# An antibody Fv against dynein regulation protein LC7

Target, bacterial dynein regulation protein LC7: MLNPQLSTLVITPEGIQRITVLLNELQSETNAKSILLVEKSGQHLAMVGEESPHVMALAALVVGAFSSTREIARLLGEAEFKTMFQQGSKLNIFISLLDSQDLITVIFDERTTLGMIKLKTQQMTKKISDEVRAMSSSGAQGHGPWR

Starting Fv, numbered sequentially along each chain: VH: QVQLQQSDAELVKPGASVKISCKASGYSFTNKLIHWVKQKPEQGLEWIGYILPQFNYPKYNEKFKGKATLTADKSSSTAYMQLNSLTSEDSAVYFCKMSNTPYWGQGTTLTVSS VL: DIVMTQSQKFMSTSLGNRVSVTCKASQNIFEALAWFQQKPGQSPKTLIYSASIRYSGVPDRFTGSGSGTDFTLTINNVQSEDLAEYFCQQWSSDPKTFGGGTKLEIK

All structures and substitution effects described here are computed, not measured.

## CDR-L2 and CDR-H2

If light-chain I53V is built into the starting design, the target is predicted to find it a looser partner. In CDR-L2, I53 rests against R111 and T112 of a target loop, whereas valine only grazes T113. Light-chain E31 and Y49 also lose their packing against target M116 and R111, respectively. Valine seems one carbon too short to support this patch, and the starting design remains the reference.

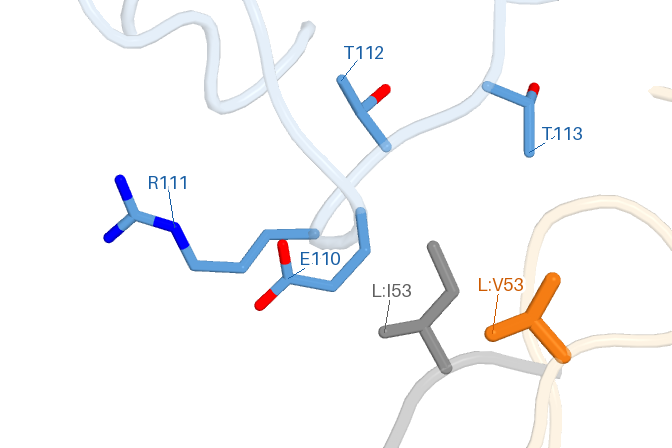
Light-chain I53V beside target E110 to T113, with the old side chain gray, the new one orange and target residues blue. Only one of the repeated predictions is pictured each time, with dashes for its possible hydrogen bonds; the text follows the consensus of the predictions, so the two can differ.

Probably, heavy-chain Y50N with light-chain I53S leaves the binder holding the target far less tightly. Y50, in CDR-H2, lies against target E25 and hydrogen-bonds to it. Asparagine has less reach, and serine lacks the nonpolar bulk that I53 offers the target loop. The candidate has no reliable pose, so the two effects cannot be separated.

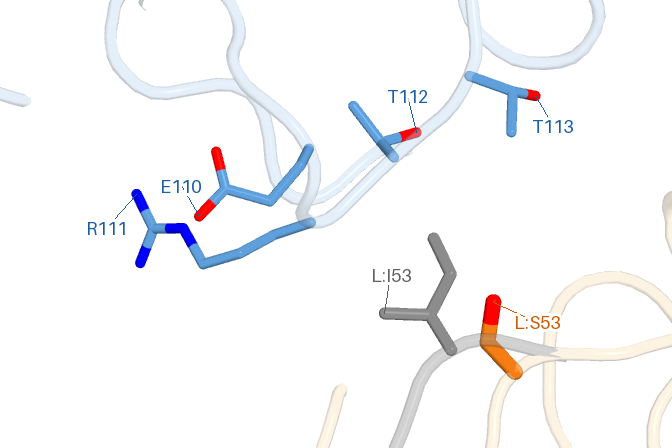
Light-chain I53S with target E110, R111, T112 and T113.

Heavy-chain Y50D with heavy-chain F55L greatly weakens predicted binding. Aspartate would put a negative charge near target E25, and leucine removes the flat ring that covers target Q17 and T20. No dependable pose emerges. Both candidates lacking Y50 fare badly, though each carries a second substitution.

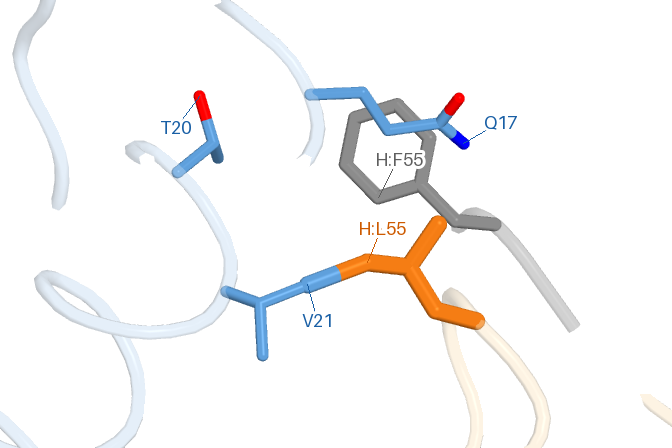
Heavy-chain F55L with target Q17, T20 and V21.

## Around target M116 and R111

For this binder, light-chain A32L with light-chain W91T is expected to hinder binding severely. A32, in CDR-L1, sits against target M116. W91, in CDR-L3, covers target E29, M116 and K120, and its backbone hydrogen-bonds to K120. Leucine might crowd M116 and threonine offers much less surface, but the pose is too uncertain to test either idea.

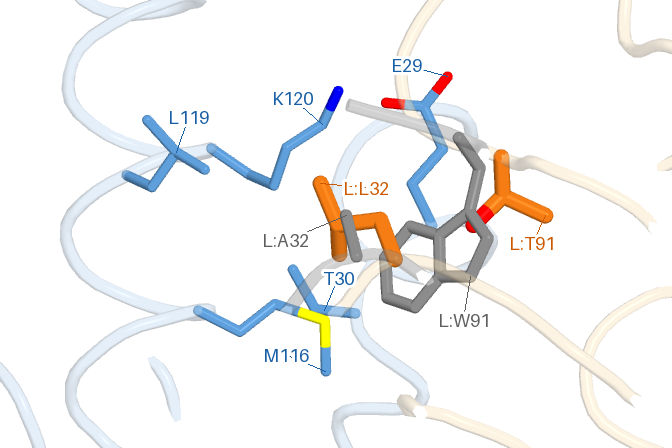
Light-chain W91T and A32L with target E29, T30, M116, L119 and K120.

Heavy-chain L33T with light-chain Y49E is a probable wash. In CDR-H1, L33 leans on target S28, while threonine just brushes N24. Framework residue Y49 packs against and hydrogen-bonds to both target N31 and R111, the latter bond being to the backbone. Glutamate trades all this for a salt bridge to R111.

The pose shifts, and heavy-chain Y50 moves its hydrogen bond from target E25 to N24. Light-chain S50 gains a bond to the R111 backbone, while heavy-chain N100 loses its packing on N31. Gains and losses appear to cancel, and the reference stays as it is.

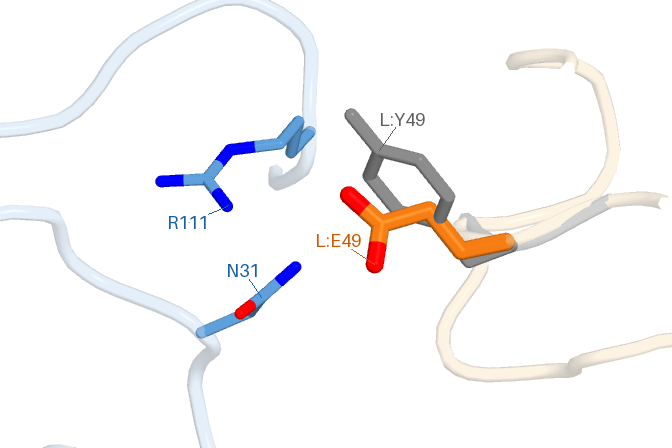
Light-chain Y49E with target N31 and R111, the old binder laid onto the new pose.

If light-chain Y49M is introduced alone, the target should find the binder a tighter partner, according to the prediction. Methionine gives up the tyrosine's hydrogen bonds and makes no consistent target contact, so the contacts do not explain the gain. Possibly a slimmer, flexible side chain lets the neighboring target loop settle more easily. This candidate becomes the reference.

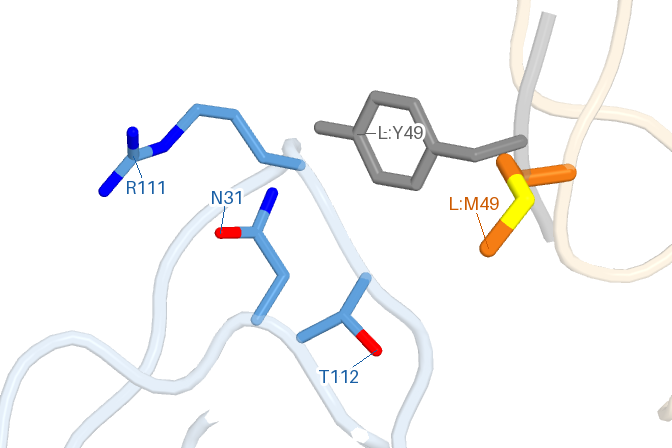
Light-chain Y49M with target N31, R111 and T112.

## The loops flanking the center

Probably, heavy-chain K32R with light-chain S50N makes the binder hold the target much less tightly than the new reference does. K32 only skims target S28, and S50 skims T112 and M116. Both replacements are larger, so there may be little spare room at one of these sites. Without a credible pose, that remains a guess.

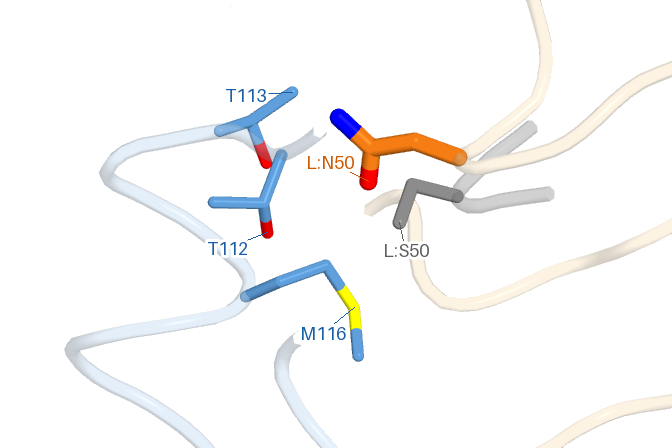
Light-chain S50N with target T112, T113 and M116, the variant laid onto the earlier pose.

Heavy-chain F55N with light-chain S92K sharply weakens modelled binding, and no reliable pose is found. In the reference, F55 spreads over target Q17, T20 and V21, a helical surface that a small amide would cover poorly. S92 hydrogen-bonds to target Q123 through its backbone. Lysine could keep that bond but would bring positive charge near target K120. Either substitution could be responsible.

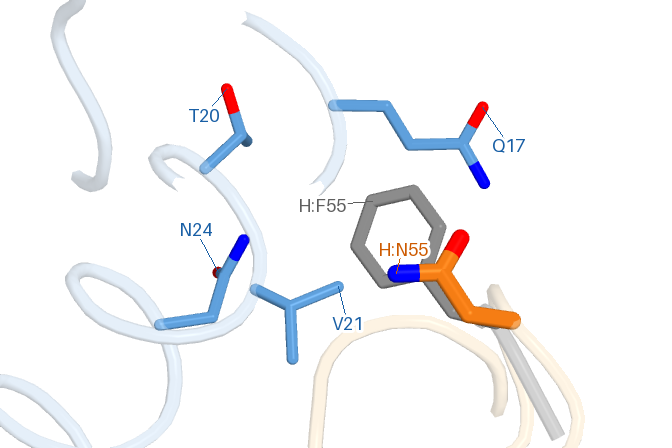
Heavy-chain F55N with target Q17, T20, V21 and N24, the variant laid onto the earlier pose.

For this binder, heavy-chain T101F hinders predicted binding. Neither residue at this CDR-H3 position makes steady contact with the target, so the effect is presumably indirect. Heavy-chain K59 gains a salt bridge to target E25 and heavy-chain S99 a hydrogen bond to S28, but heavy-chain F55 comes off V21 and light-chain A32 off M116. The lost nonpolar packing may outweigh the new bonds.

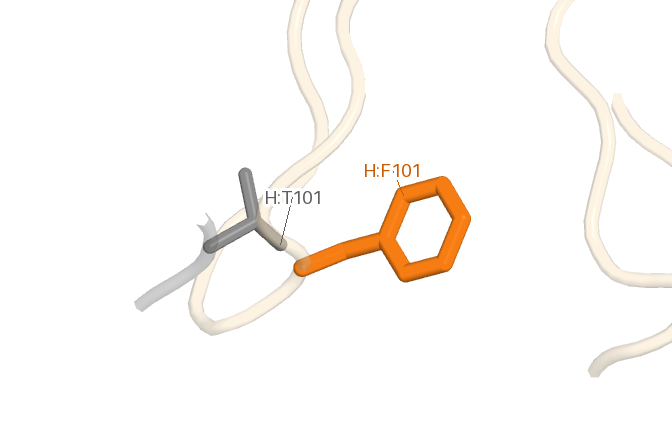
Heavy-chain T101F, with no target residue close enough to be drawn.

Light-chain E31V with light-chain I53D is a probable impairment, and a large one. E31 hydrogen-bonds to target T113 and lies against M116, and valine cannot make that side-chain bond. Aspartate puts a charge where I53 packs along target R111 to T113. The candidate has no dependable pose, so there is no sign that nearby R111 compensates.

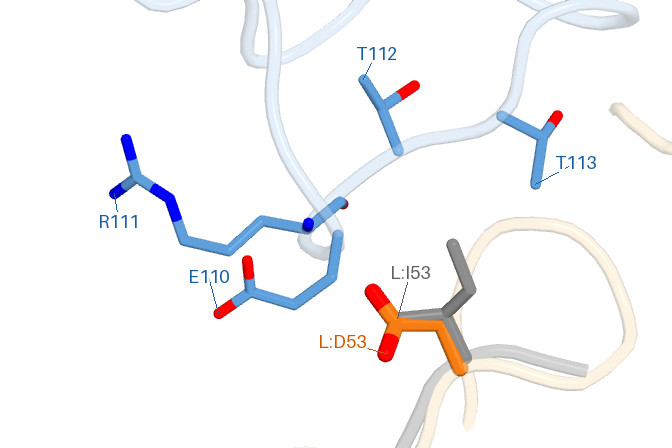
Light-chain I53D with target E110 to T113, the variant laid onto the earlier pose.

If heavy-chain Y57F and light-chain S92D are engineered in, the target is expected to find the binder a looser partner. Y57 contacts target V21 and E25, whereas phenylalanine contacts Q17 and V21. D92 forms a salt bridge with target K120 in place of the backbone bond to Q123. Heavy-chain K59 also pairs with E25, but heavy-chain L33 slides from S28 toward N24 and E25, and F55 leaves V21. The new charge pairs apparently do not offset this rearrangement.

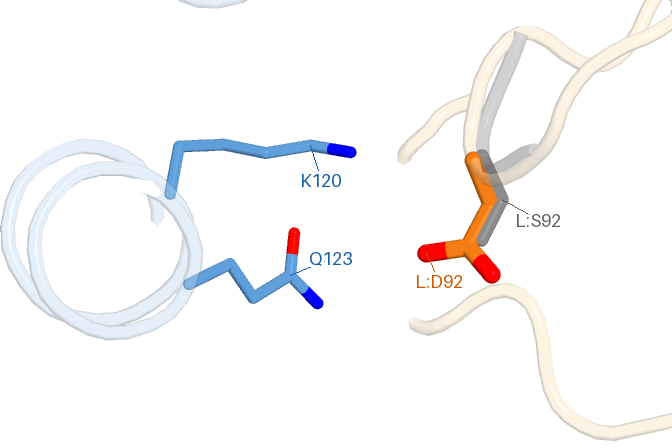
Light-chain S92D with target K120 and Q123, the old binder laid onto the new pose.

## CDR-H3 and CDR-L3

Probably, heavy-chain S99N leaves the binder gripping the target less tightly. Serine has only a glancing contact with target S28, while asparagine hydrogen-bonds to its backbone. The added bond does not account for the outcome. Perhaps the larger amide costs more to accommodate and strip of water than one bond repays.

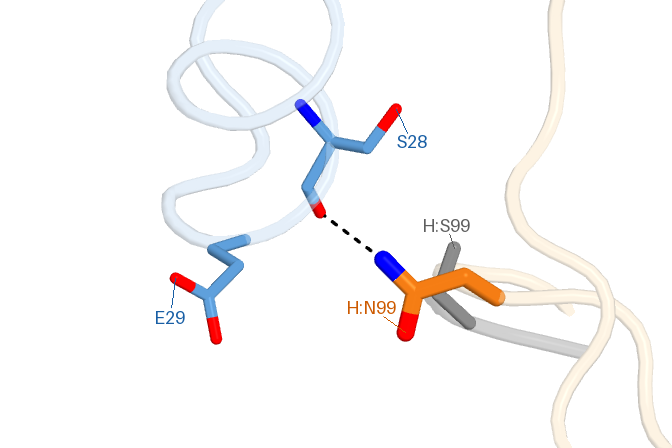
Heavy-chain S99N with target S28 and E29.

Heavy-chain N100Q with light-chain K96H greatly weakens computed binding, leaving no trustworthy pose. N100 hydrogen-bonds to the target S28 backbone and packs against N31, a fit that an extra methylene could upset. K96 forms a salt bridge with target E29, which a shorter, mostly neutral histidine is unlikely to keep. The pair does not reveal which matters more.

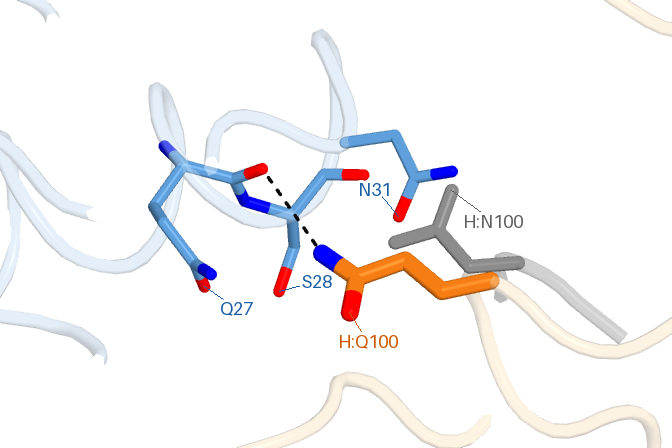
Heavy-chain N100Q with target Q27, S28 and N31.

For this binder, light-chain S92R is predicted to hinder binding severely. Arginine lies against target Q123, but the backbone hydrogen bond is gone. Light-chain E31 loses its hold on target T113 and M116, and light-chain D94 comes close to the like-charged E25. New bonds from heavy-chain K59 and N100 do not make up for this. Since the lysine and aspartate candidates also fall short, position 92 may be best kept small and neutral.

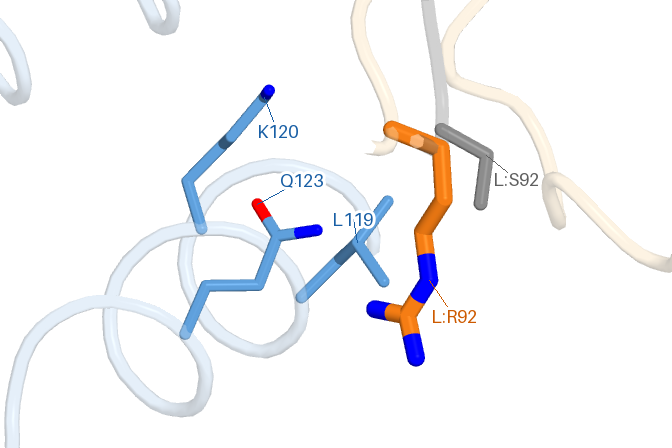
Light-chain S92R with target L119, K120 and Q123.

Heavy-chain T101F with light-chain W91T is a probable improvement. F101 still has no steady target contact. T91 gives up the tryptophan's packing against target M116 and K120 but keeps the backbone bond to K120. Heavy-chain N100 gains packing on target S28 and a hydrogen bond to N31, and light-chain E31 now reaches G115.

T101F alone is unfavorable, so W91T helps when F101 is present, although it is never tested by itself. One reading is that removing a large ring offsets adding another, letting the loops seat more closely. This candidate, which retains Y49M, becomes the reference.

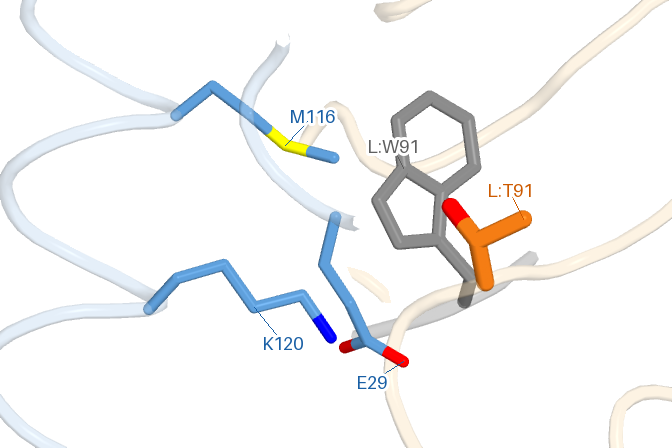
Light-chain W91T with target E29, M116 and K120.

If light-chain I29Y and D94S are added, the target is predicted to find the binder a far looser partner. I29 hardly contacts target L119, and a bulky tyrosine might distort CDR-L1. D94 sits near the like-charged target E29, so serine could be expected to relieve repulsion. No reliable pose results, and any such benefit goes unseen.

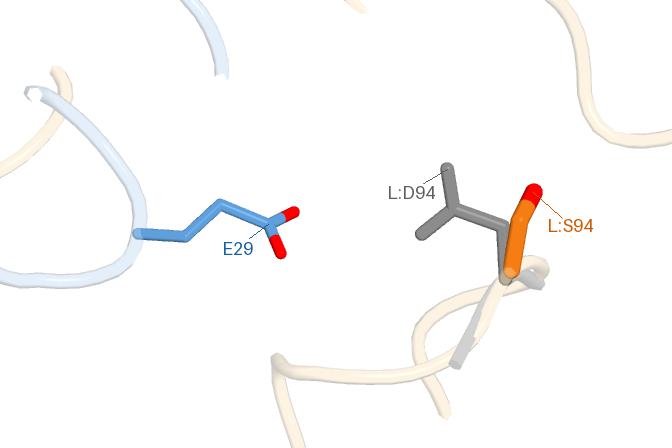
Light-chain D94S with target E29, the variant laid onto the earlier pose.

## The whole interface

The best design carries light-chain Y49M and W91T and heavy-chain T101F. It is predicted to bind far better than the starting design, with moderate confidence in the modelled interface.

Its sequence: VH: QVQLQQSDAELVKPGASVKISCKASGYSFTNKLIHWVKQKPEQGLEWIGYILPQFNYPKYNEKFKGKATLTADKSSSTAYMQLNSLTSEDSAVYFCKMSNFPYWGQGTTLTVSS VL: DIVMTQSQKFMSTSLGNRVSVTCKASQNIFEALAWFQQKPGQSPKTLIMSASIRYSGVPDRFTGSGSGTDFTLTINNVQSEDLAEYFCQQTSSDPKTFGGGTKLEIK

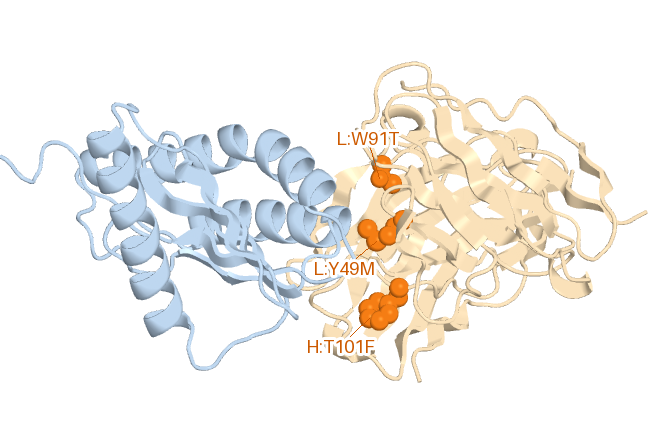
The whole final complex, with the target pale blue, the binder pale orange and side chains that differ from the start as orange spheres.

Along the target helix from Q17 to E29, the predictions favor aromatic and nonpolar cover from heavy-chain L33, Y50, L52, F55 and Y57. The helix's acidic residues pair with lysines, E25 with heavy-chain K59 and E29 with light-chain K96. Target S28 and N31 suit short polar side chains, heavy-chain S99 and N100. Much of this rests on contacts and paired substitutions rather than single tests.

At the target loop from R111 to T113, the predictions favor a full-length isoleucine at light-chain 53. Methionine is preferred to tyrosine at light-chain 49, and in the best design it rests against target N31. On the helix from G115 to Q123, light-chain F30 covers L119, A32 meets M116, and E31 bonds to T113 and the M116 backbone. Small residues at light-chain 91 and 92 supply backbone bonds to K120 and Q123, with T91 favored alongside heavy-chain F101.

The predictions argue against shortening light-chain I53, putting a long positive side chain at light-chain 92, enlarging heavy-chain S99 to asparagine, or placing heavy-chain F101 in a binder that keeps light-chain W91. An extra hydrogen bond or salt bridge is not enough to favor a design, especially when packing is lost elsewhere.